The binder, a nanobody, covers a mostly helical surface where charged side chains flank a hydrophobic patch. This surface belongs to an archaeal antitoxin Xre/MbcA/ParS-like toxin-binding domain-containing protein.

Target sequence: MYIDDLLKQDKFKELDTFLSEEMHKYAGNDLVKQMLKIWESEASARNWFYSKIIALGNKRPYDFCKEGKIKEVSNLLGRIEHGVYS

Starting nanobody: QVQLQESGGGLVQAGGSLRLSCAVSGSDFSRMVMGWYRQAPGKQREFVASIGSLGATRYRDSVKGRFTISRDNAKNTVYLQMNSLKPEDTAVYYCNALRVRLEEGITAEDYWGQGTQVTVSS

Predicted structure:
């Protein structure tokens, strides 16, 4: 069953539960706090965390964290938070 | 081939308690979001409670404080403890398992049990 079937059965909240738990597991508390500071909601943090990011070589922050590369994701968030001033 | 078997339904007086169980076979239970749904005669199936792979719970407002969902990963089983039962809780209760895969995007499958009847008499 695909996401279209979940829409028909109103199970998006259960999908969100899974995605949030998986995000917290692999990102860890510090990175989650950093994401929530920048994205201001769990939903926005999830959307970013599971999106392919050009600055990460078109990989997801999830993929980096699952490989133990949490620092690279934290560094990218630091650049996003403080911007590039020129 | 994921299979779900509910048990623990029956007839109970208002104010009483029941514990539903759902045993899951043929799958990676510890990674599933487990849930309970119910359907009364002439009504649509409705959400009752869910529990995530790491234990996050959600409840329908009308059962909060009376029902508790739990899971035992060692036994591949999810439970619904139903206290302070009311006649409006009368329904067939269905177990549901949601399996989410993240390898290539986000995809999901769900599985249903056959249901167990809960009847609450006044």
């Amino acid at each position: 069953m695909y996401i279209d079937d979940l829409l028909k059965q109103d199970k998006f909240k259960e999908l969100d539960t899974f995605l949030s738990e998986e995000m917290h597991k692999y990102a860890g508390n510090d990175l989650v706090k950093q994401m929530l500071k920048i994205w201001e909601s769990e939903a926005s943090a999830r959307n970013w965390f599971y999106s392919k990011i050009i600055a990460l070589g078109n990989k997801r922050p999830y993929d980096f964290c699952k490989e133990g590369k949490i620092k690279e994701v934290s560094n990218l968030l630091g650049r996003i938070e403080h911007g590039v001033y020129s | 081939q994921v299979q779900l078997q509910e048990s623990g339904g029956g007839l109970v007086q208002a104010g009483g308690s029941l514990r539903l169980s759902c045993a899951v076979s043929g799958s990676d239970f510890s990674r599933m979001v487990m849930g309970w749904y119910r359907q009364a005669p002439g009504k649509q199936r409705e959400f009752v409670a869910s529990i995530g792979s790491l234990g996050a719970t959600r409840y329908r407002d009308s059962v909060k404080g009376r029902f508790t969902i739990s899971r035992d990963n060692a036994k591949n089983t999810v439970y619904l403890q139903m206290n302070s039962l009311k006649p409006e809780d009368t329904a067939v209760y269905y177990c549901n398992a949601l399996r989410v895969r993240l390898e290539e995007g986000i995809t999901a499958e769900d599985y249903w049990g056959q249901g167990t009847q809960v009847t609450v008499s006044s």

Every structure and outcome here comes from computer prediction, not laboratory measurement. Numbering is sequential along each chain, and replacements are always in the binder.

Problem: The first round combines R31->L (CDR1), G52->Y (CDR2), G105->Y and E109->I (both CDR3). R31 salt-bridges target E22, while the others only graze target T17 and E21, R60, and M1, respectively. What happens?

Solution: The variant underperforms the start badly in silico, with no reliable pose. The lost salt bridge or crowding at the former glycines could be responsible.

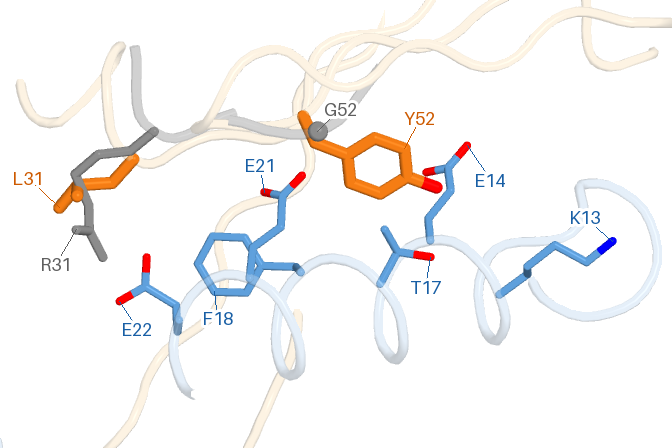
G52->Y and R31->L near target T17, F18, E21 and E22, with old side chains gray, new ones orange and target residues blue. The close-ups each come from a single predicted structure, whose polar contacts are dashed; a bond that most other predictions lack is treated as absent in the text.

Problem: G52 lies loosely against target T17 and E21. How does G52->S alone fare?

Solution: It is expected to enhance affinity and becomes the current lead. S52 hydrogen-bonds to target E21 as binder S53 and L54 lose their bonds to it, and binder G105 gains a backbone hydrogen bond to target R60. A small hydroxyl seems well placed for this carboxylate.

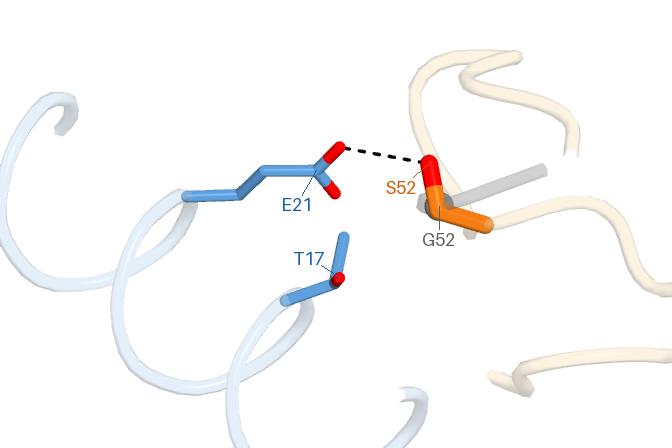
G52->S beside target T17 and E21.

Problem: I106 in CDR3 packs against target L19 and Y50. What does I106->F do?

Solution: It underperforms in silico. The ring meets target M1, I3 and L15 instead, suggesting that it fits the isoleucine's niche poorly.

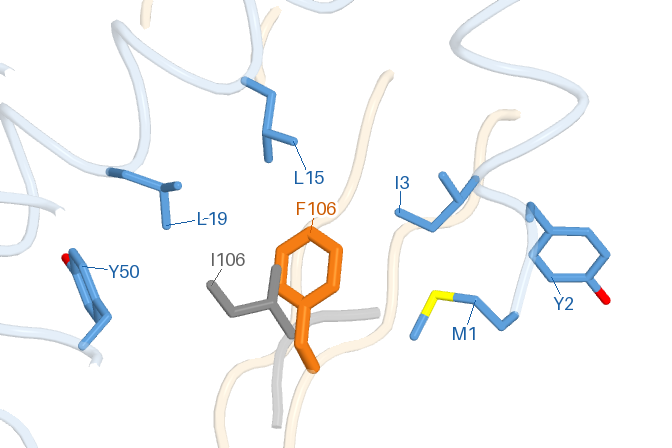
I106->F among target M1, I3, L15, L19 and Y50.

Problem: L98 in CDR3 rests on target E14. How does L98->F compare?

Solution: Predicted affinity is essentially unchanged, so the current lead stays. F98 also reaches target K11 and L15, but binder framework W112 loses K11, perhaps offsetting the gain.

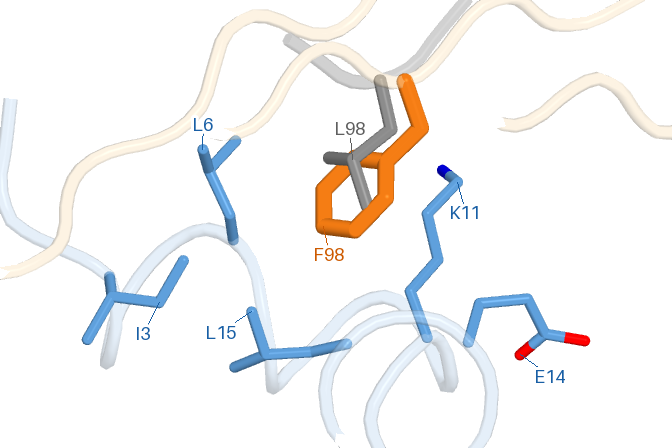
L98->F near target K11, E14 and L15.

Problem: R31 pairs with target E22 but sits near the like-charged K25, and S52 bonds to target E21. What follows from R31->Y with S52->D?

Solution: The pair is expected to reduce affinity sharply, and no dependable pose emerges. Aspartate probably repels E21 and tyrosine cannot form the salt bridge, though neither is tested alone.

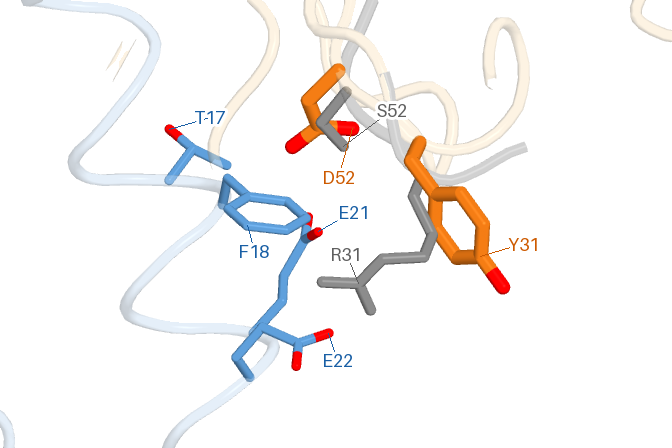
S52->D and R31->Y near target F18, E21 and E22.

Problem: This round makes A56->S in CDR2 and L98->F, E109->S and D110->S in CDR3. A56 brushes target T17 and E21, L98 touches target E14, E109 has no stable partner, and D110 salt-bridges target K11. What is the result?

Solution: The combination outperforms the current lead in silico and replaces it. S56 hydrogen-bonds to target E21, F98 packs against target L6, K11, E14 and L15, and the K11 salt bridge disappears. Shedding negative charge may suit this glutamate-rich surface, but no single replacement can take the credit.

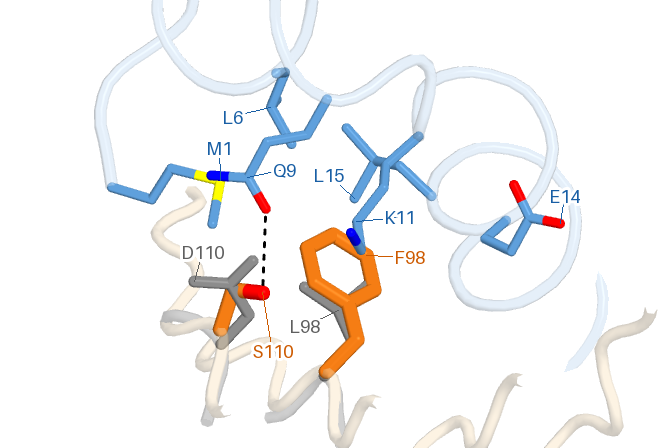
L98->F and D110->S near target L6, K11, E14 and L15.

Problem: S50 (CDR2) and S56 hydrogen-bond to target E14 and E21, respectively, F98 covers target L6, K11, E14 and L15, and I106 meets target L19 and Y50. How do S50->N, S56->N, F98->L and I106->Y fare together?

Solution: They underperform severely in silico, leaving no trustworthy pose. Another ring at 106 is a suspect, given the earlier phenylalanine.

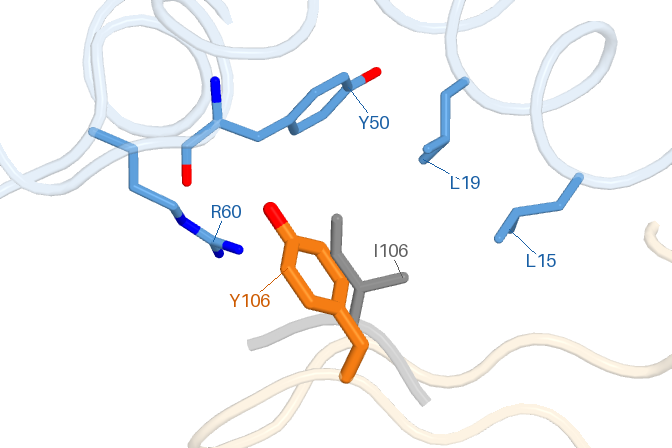
I106->Y, overlaid on the earlier design's pose, near target L15, L19, Y50 and R60.

Problem: Consider S50->G, S56->N, G105->D and S109->D. S50, S56 and the G105 backbone bond to target E14, E21 and R60, respectively, while S109 has no lasting contact. What is predicted?

Solution: A large drop in affinity is expected, and the pose is unresolved. Removing the hydroxyl at 50, constraining the loop at 105 or adding negative charge could each contribute.

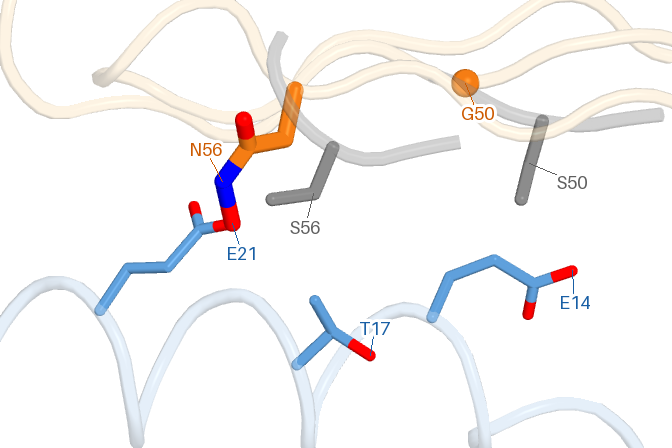
S56->N and S50->G near target E14, T17 and E21.

Problem: F98 nestles among target L6, K11, E14 and L15. What does F98->Y change?

Solution: It underperforms the current lead by a wide margin in silico, without a credible pose. The added hydroxyl probably lacks room or a partner in this partly hydrophobic site.

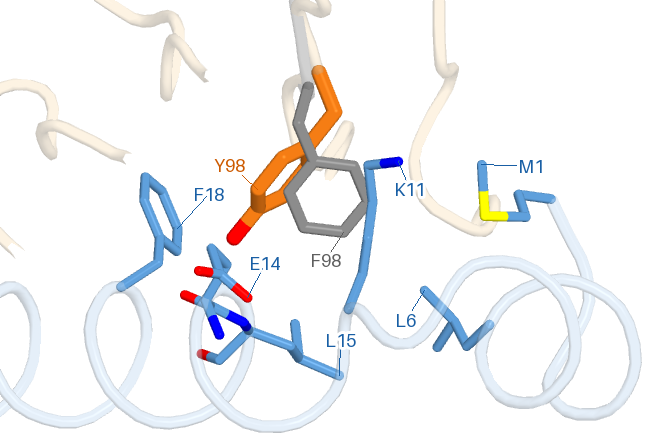
F98->Y, overlaid on the earlier design's pose, among target L6, K11, E14 and L15.

Problem: V33 (CDR1) packs on target E14 and F18, S50 and S52 bond to target E14 and E21, and N96 (CDR3) skims target K11. What comes of V33->P, S50->L, S52->G and N96->F?

Solution: The set is expected to reduce affinity greatly and yields no convincing pose. Both glutamate-binding hydroxyls are gone, and proline may distort the strand.

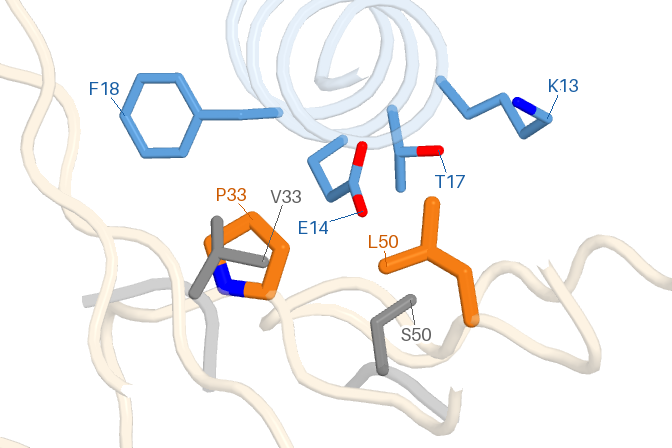
S50->L and V33->P near target E14, T17 and F18.

Problem: In CDR2, S53 only grazes target F18, and S56 bonds to target E21. How do S53->I and S56->K perform?

Solution: Together they are expected to enhance affinity, and they join the current lead. I53 packs against F18, while K56 gives up the hydrogen bond and merely brushes target T17 and E21. Covering the ring is a plausible gain, though lysine's charge may also help.

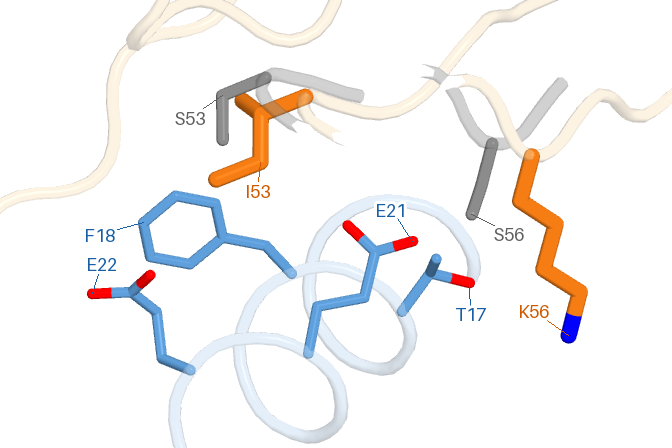
S56->K and S53->I near target T17, F18 and E21.

Problem: S50 bonds to and packs against target E14, whereas R99 in CDR3 has no steady partner. What about S50->T with R99->E?

Solution: The variant ties in silico and is not kept. Threonine preserves the hydroxyl and both interactions, and E99 remains unengaged.

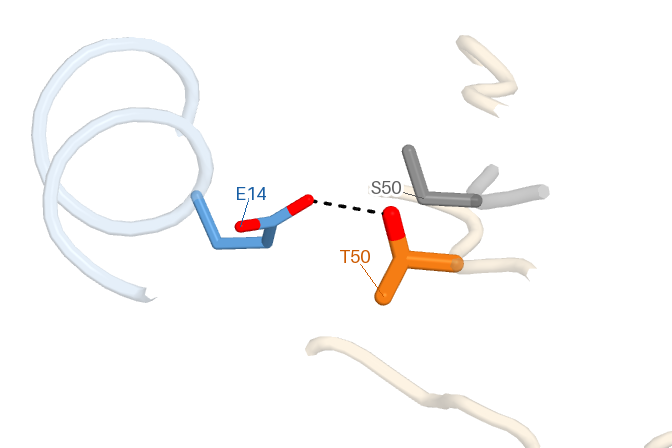
S50->T beside target E14.

Problem: S110 lightly touches target Q9 and K11. What does S110->G do?

Solution: Affinity is expected to fall steeply, and no reliable pose remains. Such faint contacts do not explain this, though glycine may loosen CDR3.

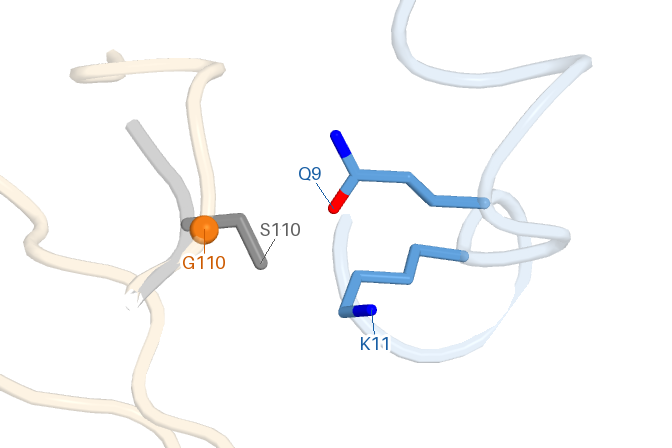
S110->G, overlaid on the earlier design's pose, near target Q9 and K11.

Problem: I106 sits against target L19 and Y50. How does I106->P fare?

Solution: It greatly underperforms in silico. The pose moves, P106 holds no steady contact, binder L102 leaves target E22 and Y50, and binder G105 loses target R60. Proline likely reshapes the loop tip.

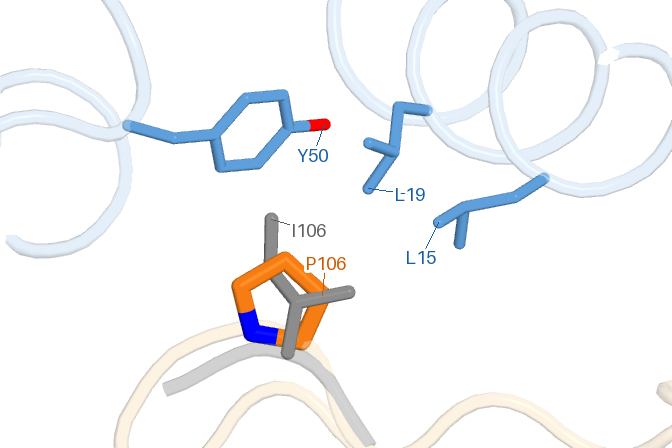
I106->P near target L15, L19 and Y50.

Problem: I53 lies on target F18. What is the effect of I53->P?

Solution: It is expected to reduce affinity drastically, with the pose left uncertain. Proline probably covers less of the ring and strains the CDR2 turn.

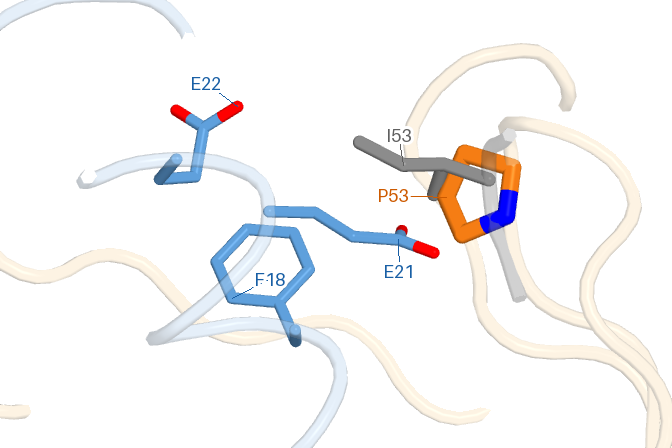
I53->P, overlaid on the earlier design's pose, near target F18, E21 and E22.

Problem: F98 contacts target L6, K11, E14 and L15, and T107 in CDR3 has no regular partner. How does F98->W with T107->L compare?

Solution: The pair underperforms heavily in silico and finds no secure pose. Tryptophan may be too large, consistent with the tyrosine result, but L107 could contribute.

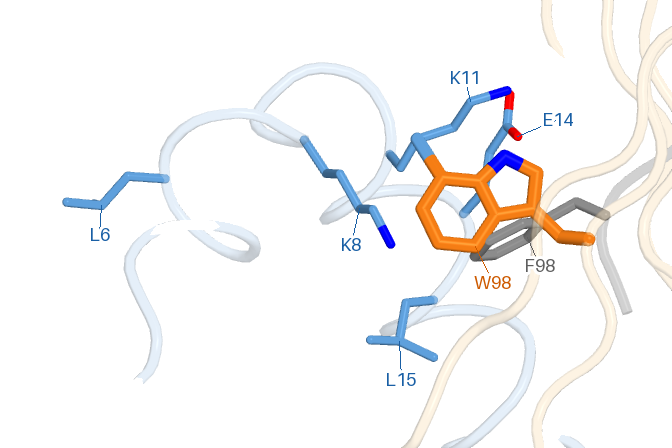
F98->W among target L6, K11, E14 and L15.

Problem: M32 in CDR1 makes no lasting target contact, and S50 bonds to target E14. What do M32->L and S50->T bring?

Solution: Predicted affinity holds level, and the current lead stands. T50 again keeps the bond, and L32 finds no partner. Binder framework Y37 gains a hydrogen bond to target K11, while binder L102 loses target Y50.

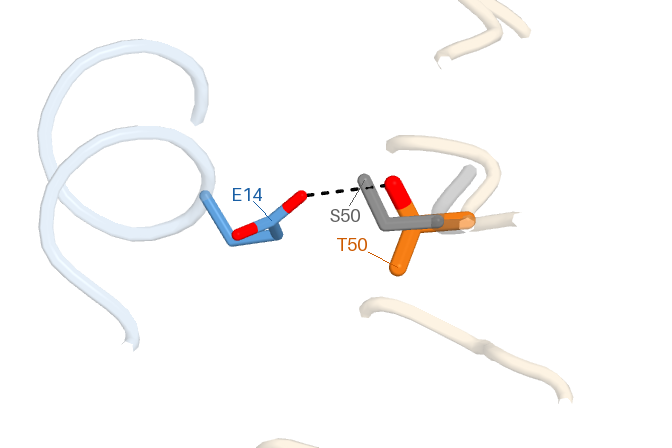
S50->T next to target E14.

Problem: I106 packs against target L19 and Y50, and S110 skims target Q9 and K11. What results from I106->F with S110->R?

Solution: A major loss of affinity is expected. The pose shifts, F106 turns to target I3, L6 and L15, and R110 salt-bridges target E14. Binder S50 loses E14 and binder F98 loses target K11, so the arginine may deepen the harm of phenylalanine alone by displacing established contacts.

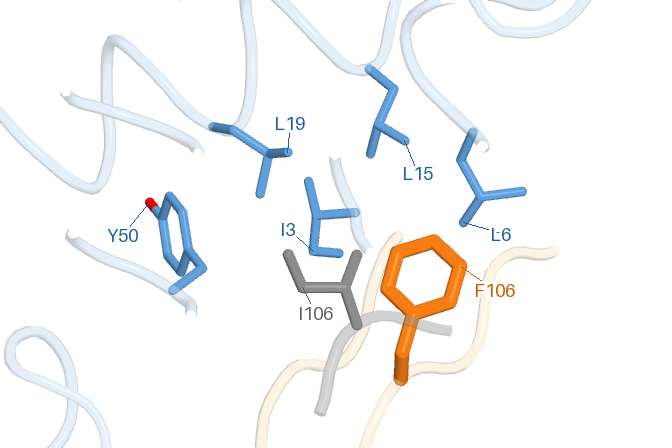
I106->F among target I3, L6, L15, L19 and Y50.

The best design is the lead from round eleven, carrying G52->S, S53->I, A56->K, L98->F, E109->S and D110->S. It far outperforms the start in silico, with a confidently modelled interface.

Final sequence: QVQLQESGGGLVQAGGSLRLSCAVSGSDFSRMVMGWYRQAPGKQREFVASISILGKTRYRDSVKGRFTISRDNAKNTVYLQMNSLKPEDTAVYYCNAFRVRLEEGITASSYWGQGTQVTVSS

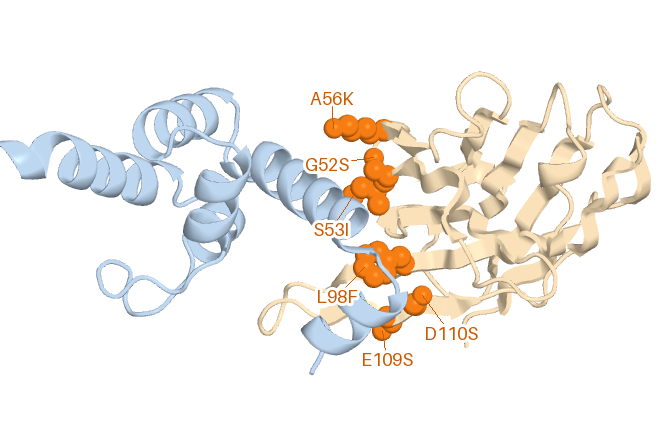
The final complex, with the target pale blue, the binder pale orange and side chains that differ from the start as orange spheres.

The predictions favor hydrophobic side chains that fit closely: binder V33, I53, V100 and L102 around target F18, phenylalanine at 98 beside target L6 and L15, and isoleucine at 106 against target L19 and Y50. For the target's glutamates, they favor serine or threonine at binder 50 for E14 and serine at 52 for E21. The best design also retains salt bridges from binder R58 to target E14 and binder R31 to target E22, plus backbone bonds from binder L102 and G105 to target R60.

They disfavor rings at binder 106, proline at 53 or 106, tyrosine at 98 and glycine at 110. Tryptophan at 98, aspartate at 52 and the loss of R31 also look risky, though these appear only alongside other replacements.